# Reshaping a helical minibinder against DnaA

The target is the chromosomal replication initiation ATPase DnaA from Texcoconibacillus texcoconensis, and the sequence here may cover just one domain.

Target sequence: MAENGNEWWNQVLKKISNEIPKPSFETWFVKTEAEIEGNTIIVKASNEFAADWIENRYKDFIFKTVKEVMGEGYEIHVDNSDKGNMRSEASSSLSEYEELKRLTRETINQVSELIEINKLQNAKIEALEKRISQLEAEK

Starting minibinder, 89 residues: NEERKRLQSMLEKVLDFFETLEEIFDMSPAEAFRELRKLDRRVDELAEELKEVEEDSEKAEEIKPLITLLYKIIEKLAIFFFEKLKEEQ

Modelled complex:
């Protein structure tokens, strides 16, 4: 049985690229390859870190997408290919990193405030509930 | 009253997750990537716990956007530290 793994995998990649943000696709999927072994598709990631992330976050998504393209469900196994020549296009993303850090601190402050507001509301509710119970018992 | 306490506990977990994210920013790339993986799994567990709460709860609607934001920051940081790991090789 002859199969063209590049064509069917390219179709899967095209569907994935339409469903997730471009930075995520370019980071995790662009350099992947895949082959069919029996009822299993082996996805070869660019290195061990990518393989680990894809396996954890994207395995179910790959399963669904493969089913749409191939017409049947295959088990998905993610492995690294250890192809060696990894090019790092180090984008100078220091400003994005710092923006995420600022956003995280701002969110901590907002959630802390929300927690305090909710604690005050819960304390008021508990006090009112106790007062109602006391009044009902006095009748 | 039990639901109010459960939702308050979930919100405190959300705070803990954001505080964990803040620590991750200053970690080495390998440690950060590993810690992001662990955090991602913990957020998944909280998301499943939230599904057990009534759909129309006001407190649940406050937590859902925070979970969405956690996933976004986790993914963006994973990409950032993945690129750093490639530079170290």
């Amino acid at each position: 049985m002859a199969e063209n793994g590049n064509e069917w995998w390219n179709q899967v990649l095209k569907k994935i690229s339409n469903e997730i943000p471009k930075p995520s696709f370019e980071t995790w999927f662009v350099k992947t390859e895949a082959e069919i072994e029996g009822n299993t598709i082996i996805v070869k990631a660019s290195n061990e870190f990518a393989a680990d992330w894809i396996e954890n976050r994207y395995k179910d998504f790959i399963f669904k997408t493969v089913k749409e393209v191939m017409g049947e469900g295959y088990e998905i196994h993610v492995d690294n290919s250890d192809k060696g020549n990894m090019r790092s296009e180090a984008s100078s993303s220091l400003s994005e990193y710092e923006e995420l850090k600022r956003l995280t601190r701002e969110t901590i402050n907002q959630v802390s405030e929300l927690i305090e507001i909710n604690k005050l509301q819960n304390a008021k509710i508990e006090a009112l509930e106790k007062r109602i119970s006391q009044l009902e018992a006095e009748k | 009253n039990e639901e109010r306490k459960r939702l308050q506990s979930m919100l405190e977990k959300v705070l803990d997750f954001f505080e964990t994210l803040e620590e991750i920013f200053d970690m080495s790339p390998a440690e950060a990537f590993r810690e992001l993986r662990k955090l991602d799994r913990r957020v998944d567990e909280l998301a499943e716990e939230l599904k057990e709460v009534e759909e129309d709860s006001e407190k649940a609607e406050e937590i859902k956007p925070l979970i969405t934001l956690l996933y976004k920051i986790i993914e963006k940081l994973a990409i950032f530290f993945f690129e750093k790991l490639k530079e170290e090789q």

The site has two main parts. One is a helical stretch of the target, where Tyr97, Leu100, Ile108, Val111 and Ile115 offer a greasy stripe to the binder's first and third helices. The other is an aromatic patch, formed by target Trp28, Phe49 and Trp53 and bordered by Asp52, Asn56 and Arg57, which meets the second and third helices.

All structures and binding outcomes here are computed, and none has been checked by experiment. A script chooses the replacements, and each variant is built on and compared with the best design so far, the incumbent.

## 1. Phe18→Leu/Ile73→Leu

Placing leucines in the first and third helices leaves predicted binding about the same. Binder Leu18 keeps the ring's contacts with target Thr107 and Ile108 and adds Val111, while Leu73 settles against target Leu103, which isoleucine only grazed. An aromatic ring at 18 appears dispensable. The starting design remains the incumbent.

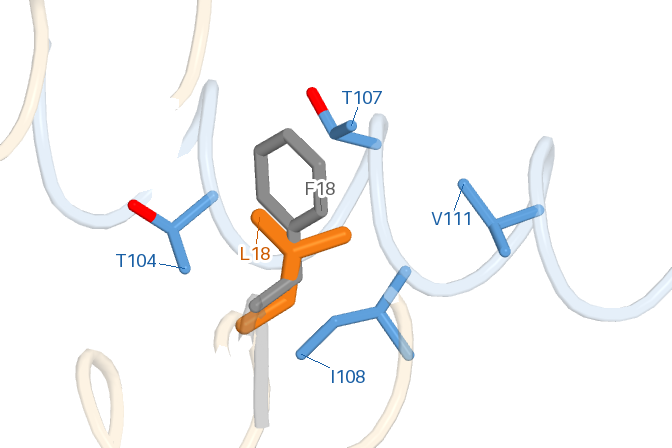
Phe18→Leu beside target Thr107, Ile108 and Val111, with the old side chain gray, the new one orange and target residues blue. These views use one predicted model apiece and draw its polar contacts as dashes; the text counts only contacts that most of the models share.

## 2. Leu15→Tyr/Phe25→Met

This first-helix pair brings no clear predicted change and is set aside. Tyrosine retains leucine's partners, target Ile108, Val111 and Ile115, and also reaches Ser112. Methionine meets the same residues as phenylalanine, suggesting that a flexible nonpolar chain can cover similar ground.

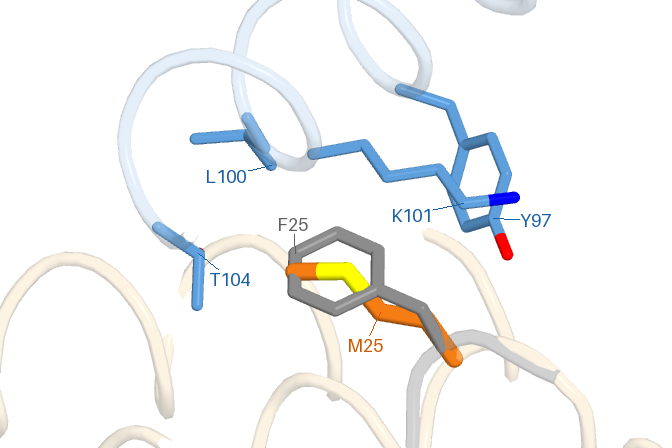
Phe25→Met with target Tyr97, Leu100, Lys101 and Thr104.

## 3. Asn1→Ser

With serine at its N-terminus, the binder is expected to perform as before, so the incumbent stays. Neither side chain holds a steady contact with the target from this loop position.

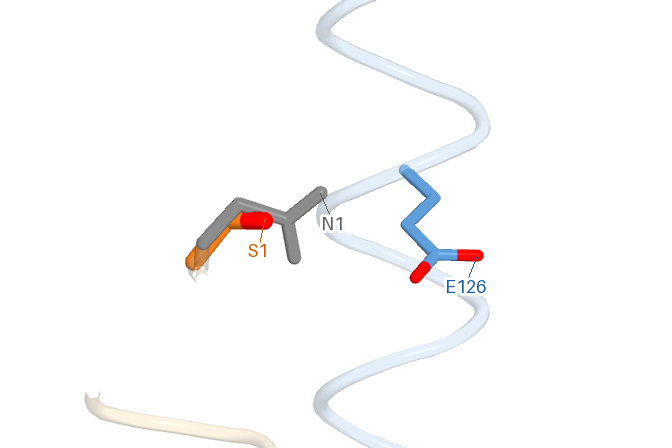
Asn1→Ser with target Glu126.

## 4. Arg4→Tyr

Tyrosine early in the first helix is a predicted tie and is not kept. Arginine lies against target Ile125 and forms a salt bridge with Glu129, whereas tyrosine rests on target Asn118 and Asn122. The new packing may offset the lost charge pair.

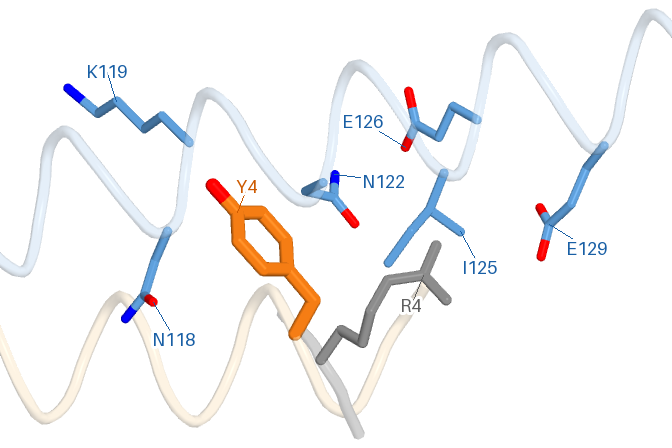
Arg4→Tyr with target Asn118, Asn122, Ile125 and Glu129.

## 5. Phe25→Tyr

Adding a hydroxyl to this first-helix ring leaves predicted binding level. Tyrosine preserves the packing and adds hydrogen bonds to target Thr104 and the Leu100 backbone, but binder Asp26 loses its salt bridge to target Lys101. New hydrogen bonds often just replace bonds to water, which may also limit the benefit. Phenylalanine stays.

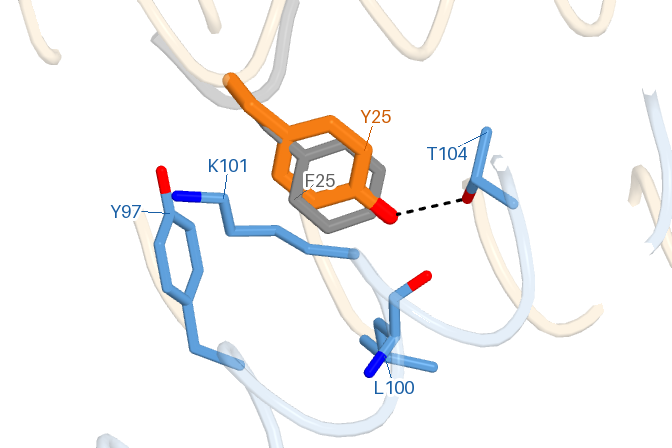
Phe25→Tyr among target Tyr97, Leu100, Lys101 and Thr104.

## 6. Lys86→Met

Methionine near the end of the third helix gives a predicted gain. Lysine only brushes target Asn47, Arg87 and Ser88, while methionine nestles against Asn47, and binder Glu83 gains a hydrogen bond to the backbone of target Ser91. An uncharged chain may suit this loop surface better than a positive one near an arginine. This variant becomes the incumbent.

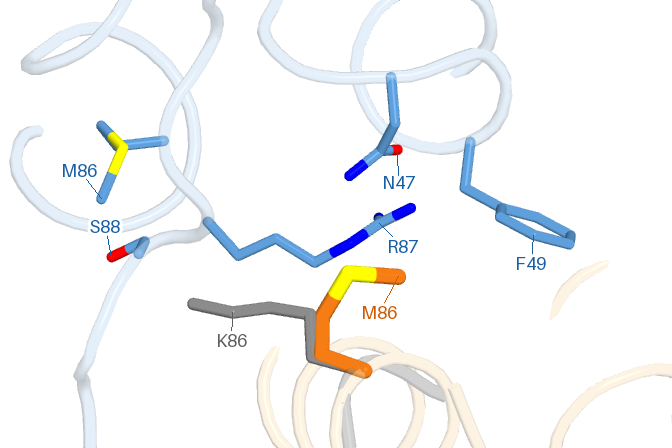
Binder Lys86→Met with target Asn47, Phe49, Met86, Arg87 and Ser88.

## 7. Leu69→Met

This third-helix replacement is predicted to bind about as well as the new incumbent. The longer chain keeps leucine's contact with target Thr107 and extends to Leu103, but the added reach earns no clear advantage, and leucine is retained.

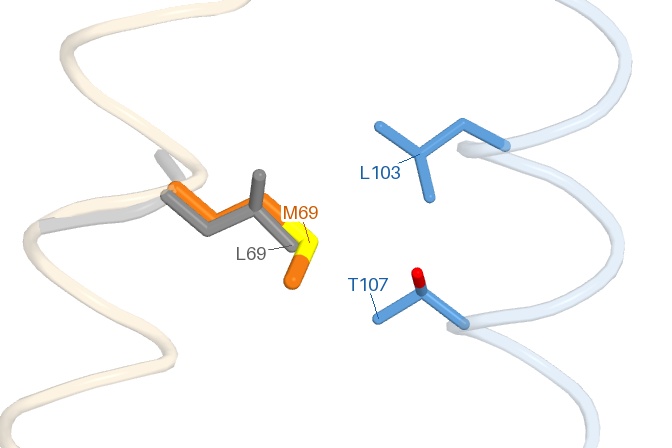
Leu69→Met beside target Leu103 and Thr107.

## 8. Asp44→Thr

Removing this second-helix charge makes little predicted difference, and the incumbent stands. Neither aspartate nor threonine steadily touches the target, which probably explains the indifference despite small contact shifts elsewhere.

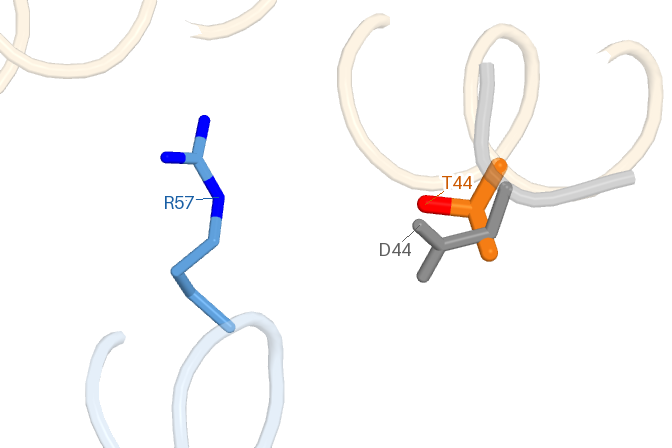
Asp44→Thr with target Arg57.

## 9. Leu21→Gln

Glutamine in the first helix produces a large predicted loss and is rejected. Leucine only skims target Thr104, and glutamine has no steady partner. Yet the pose shifts, and binder Arg4, Phe18 and Glu19 lose contacts with target Ile125, Thr107 and Ile108, respectively. Leucine may support the helix arrangement that presents those residues, a job poorly suited to a polar amide.

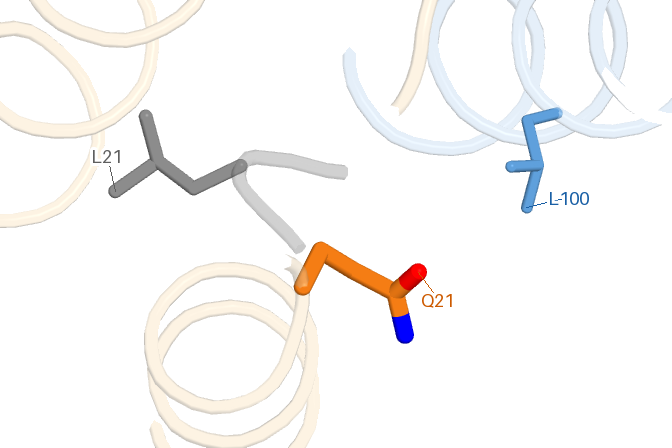
Leu21→Gln with target Leu100, the old binder laid onto the new pose.

## 10. Leu11→Ile/Phe33→Val

This variant, altered in the first and second helices, is expected to be a weaker binder and is dropped. Isoleucine keeps target Ile115 and adds Leu114. Valine reaches only target Phe49, where phenylalanine also spans Trp28 and Trp53. Lost aromatic packing is the likelier cause, though the pair alone cannot establish that.

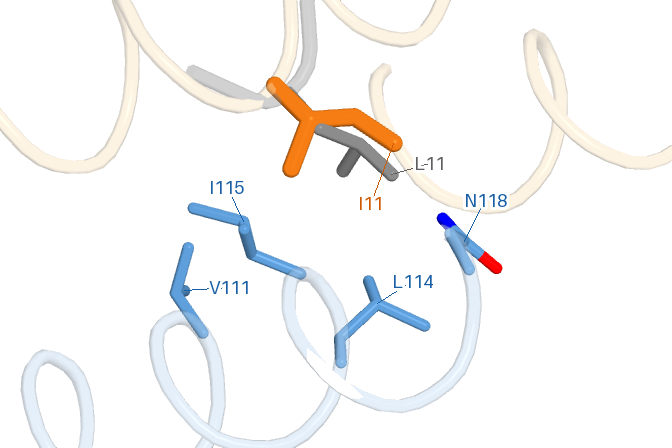
Leu11→Ile with target Val111, Leu114, Ile115 and Asn118.

## 11. Glu19→Leu

Predicted binding holds steady with leucine at this first-helix position. Both side chains lean on target Ile108, so glutamate's carbon stem may already supply the useful contact. Glutamate remains.

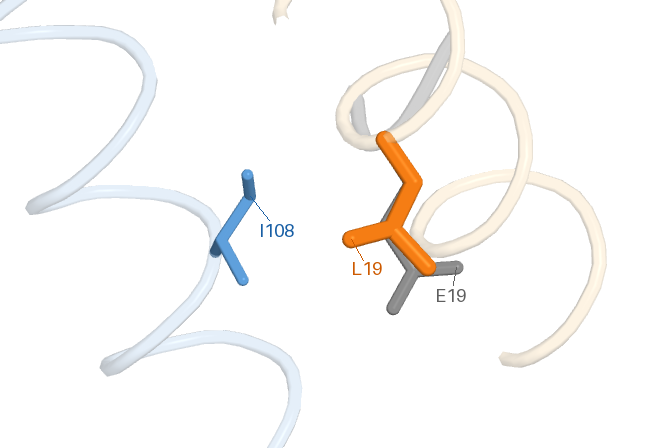
Glu19→Leu beside target Ile108.

## 12. Lys59→Arg

Exchanging positive side chains in the third helix is neutral in the prediction, so lysine stays. Arginine extends lysine's hydrogen bonding from target Asn118 to Gln121 and Asn122. Binder Arg4 meanwhile loses its bond to that same Asn122, so part of the new network may be merely a trade.

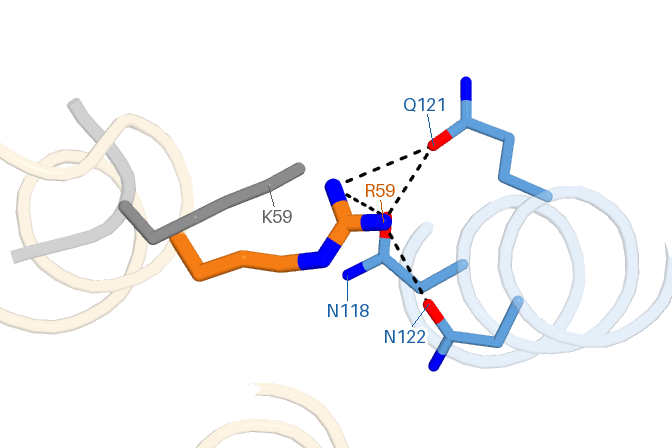
Lys59→Arg with target Asn118, Gln121 and Asn122.

## 13. Arg4→Leu

Leucine early in the first helix yields neither a predicted gain nor a loss and is not adopted. The incumbent's arginine hydrogen-bonds to target Asn122 and lies against Ile125, while leucine hardly reaches either. This end of the interface seems to contribute little, which would also explain the tyrosine result.

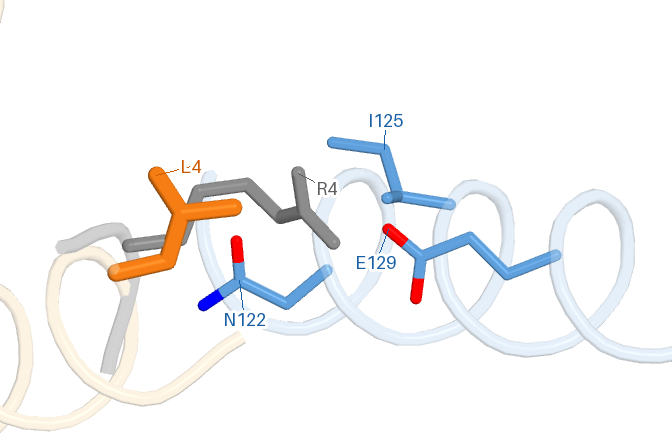
Arg4→Leu with target Asn122, Ile125 and Glu129.

## 14. Phe33→Val

On its own, this second-helix replacement is predicted to bind worse. Valine again keeps target Phe49 but gives up Trp28 and Trp53, and binder Asp40 loses its hydrogen bond to target Asn56. The replacement is thus enough to cause a loss without Leu11→Ile, probably because valine is too short to bridge the aromatic patch. Phenylalanine stays.

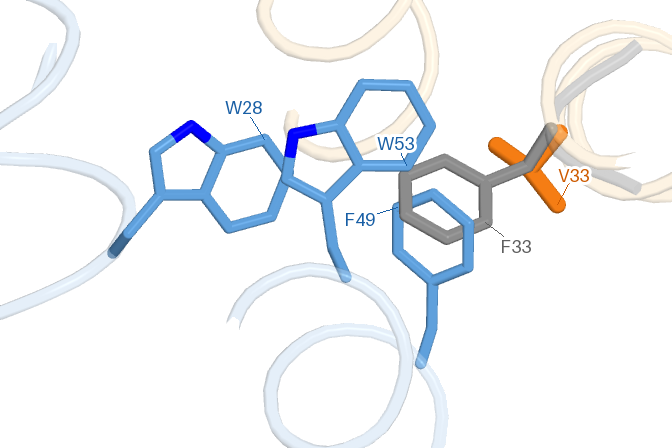
Phe33→Val against target Trp28, Phe49 and Trp53.

## 15. Leu15→Glu/Phe25→Met

These first-helix replacements leave expected binding essentially unchanged and are not carried forward. Glutamate trades target Ile108 for Ser112 while keeping Val111 and Ile115. Methionine retains phenylalanine's partners except target Thr104. The contacts do not explain why a charge is tolerated along this greasy stripe.

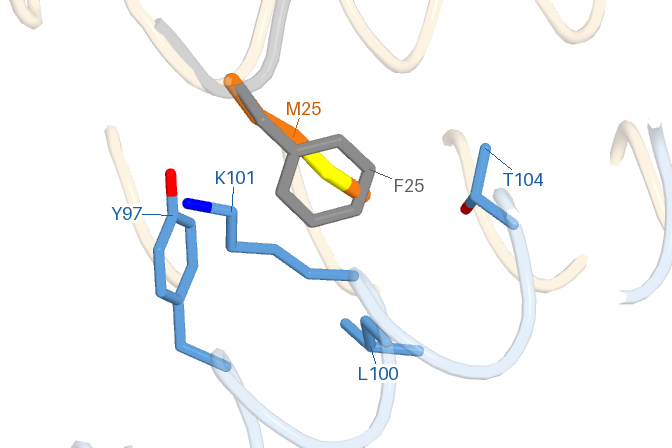
Phe25→Met beside target Tyr97, Leu100, Lys101 and Thr104.

## 16. Asp26→Glu/Glu83→Met

The prediction for this pair matches the incumbent, which is retained. In the first helix, glutamate preserves aspartate's salt bridge to target Lys101. In the third, methionine gives up hydrogen bonds to target Ser91 and Ser92 and lies against Ser88 and Ala90. That loop appears to accept either polar or nonpolar company.

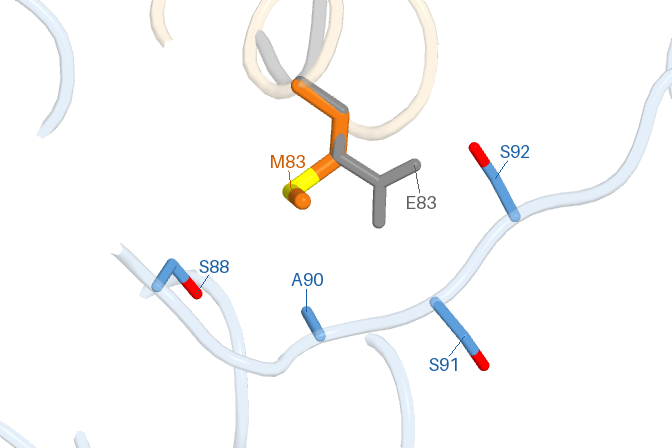
Glu83→Met with target Ser88, Ala90, Ser91 and Ser92.

## 17. Arg37→Ile/Phe80→Tyr

Together these replacements are predicted to bind better, and both join Met86 in the incumbent. In the second helix, isoleucine gives up arginine's salt bridge to target Asp52, but still touches Asp52 and Trp53 and adds Asn56. In the third, tyrosine keeps phenylalanine's contacts with target Ser92 and Tyr97.

Binder Glu75 also gains packing against target Trp53 and Tyr58, and the backbone of binder Tyr71 bonds to target Arg57. A compact nonpolar residue may let the aromatic patch fit more closely, but neither replacement is tested alone.

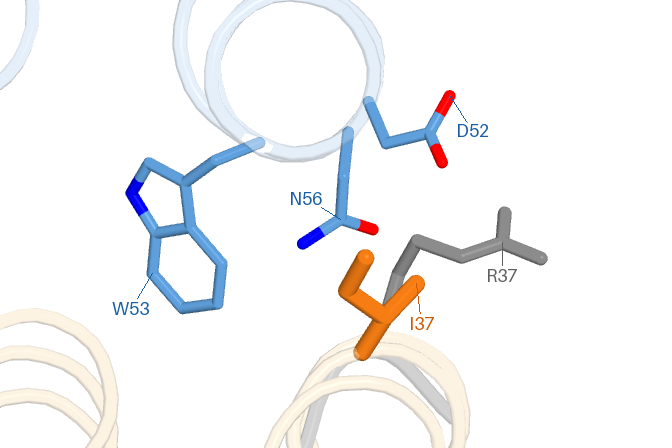
Arg37→Ile with target Asp52, Trp53 and Asn56.

## 18. Ile73→Leu

Moving the branch point of this third-helix side chain has no clear effect on predicted binding. Its contact moves from target Leu103 to Leu100. Elsewhere, binder Leu21 gains contact with target Thr104 while hydrogen bonds to target Arg57 and Trp53 disappear, changes that may cancel. Isoleucine stays.

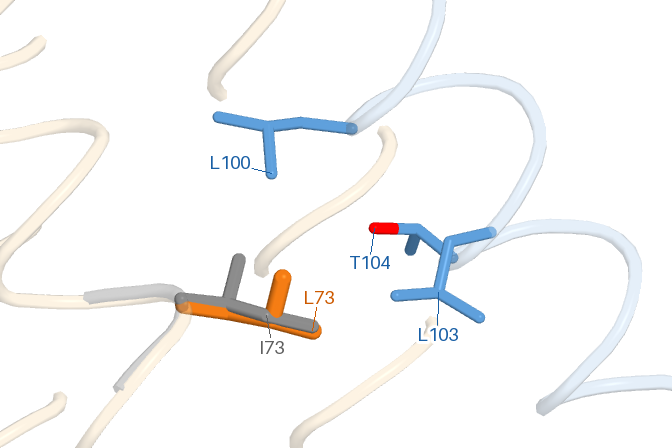
Ile73→Leu with target Leu100, Leu103 and Thr104.

## 19. Glu12→Val/Met86→Tyr

A predicted loss follows these first- and third-helix replacements, and neither is kept. Valine only grazes target Ile115, on which glutamate rests. Tyrosine finds no steady partner, abandoning target Asn47 and the target's own Met86, and binder Phe33 loses target Trp28. A rigid ring may fit the loops less well than methionine, though either replacement could be responsible.

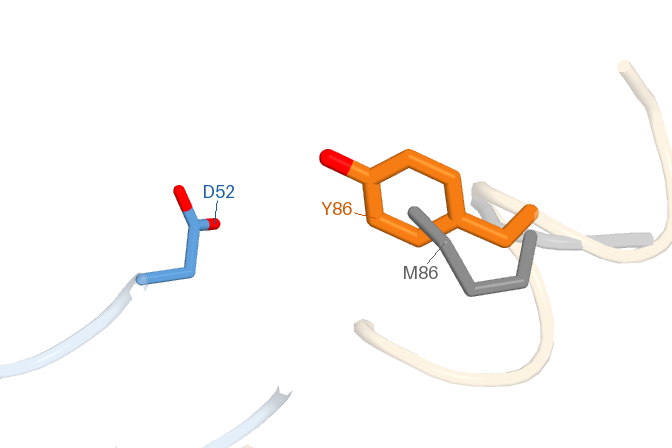
Binder Met86→Tyr with target Asp52, the old binder laid onto the new pose.

## What this target wants from a binder

The best design is variant 17, carrying Arg37→Ile/Phe80→Tyr/Lys86→Met. It is expected to be a far stronger binder than the start, and its interface is predicted with confidence.

Final sequence: NEERKRLQSMLEKVLDFFETLEEIFDMSPAEAFRELIKLDRRVDELAEELKEVEEDSEKAEEIKPLITLLYKIIEKLAIYFFEKLMEEQ

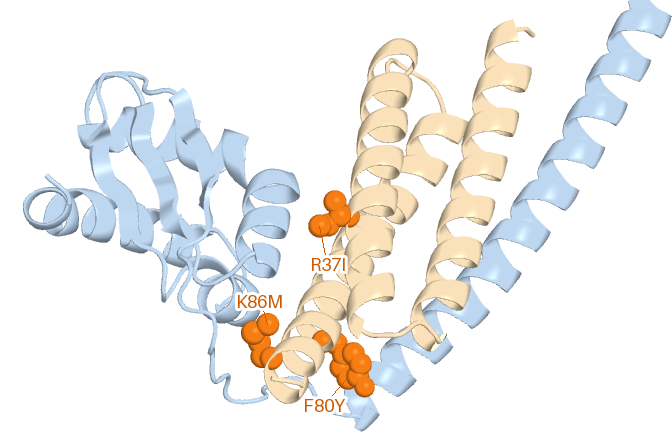
The final complex, with the target pale blue, the binder pale orange and side chains that differ from the start as orange spheres.

The predictions favor broad nonpolar coverage of the target's aromatic patch. Binder Phe33 has the most direct support, with Ile74, Ala78, Ile79 and Phe82 completing the modelled packing. Binder Glu75 supplies hydrogen bonds to target Ser24, Trp28, Trp53 and Tyr58 and a salt bridge to Arg57. Those third-helix positions are never varied, so their importance is inferred from contacts. Nearby, the predictions favor flexible, uncharged methionine at binder position 86, and Ile37 with Tyr80 as a pair.

Along the target's helical stripe, binder Leu11, Leu15, Phe18 and Phe25 provide nonpolar contact, while Glu22, Asp26 and Lys76 pair with target Arg105, Lys101 and Glu96, respectively. This region tolerates several replacements, but extra contacts and hydrogen bonds there bring no clear predicted gain.

The changes to avoid, according to the predictions, are shrinking binder Phe33 to valine, combining Val12 with Tyr86, and above all putting glutamine at 21. They favor keeping nonpolar leucine there, even though it scarcely meets the target.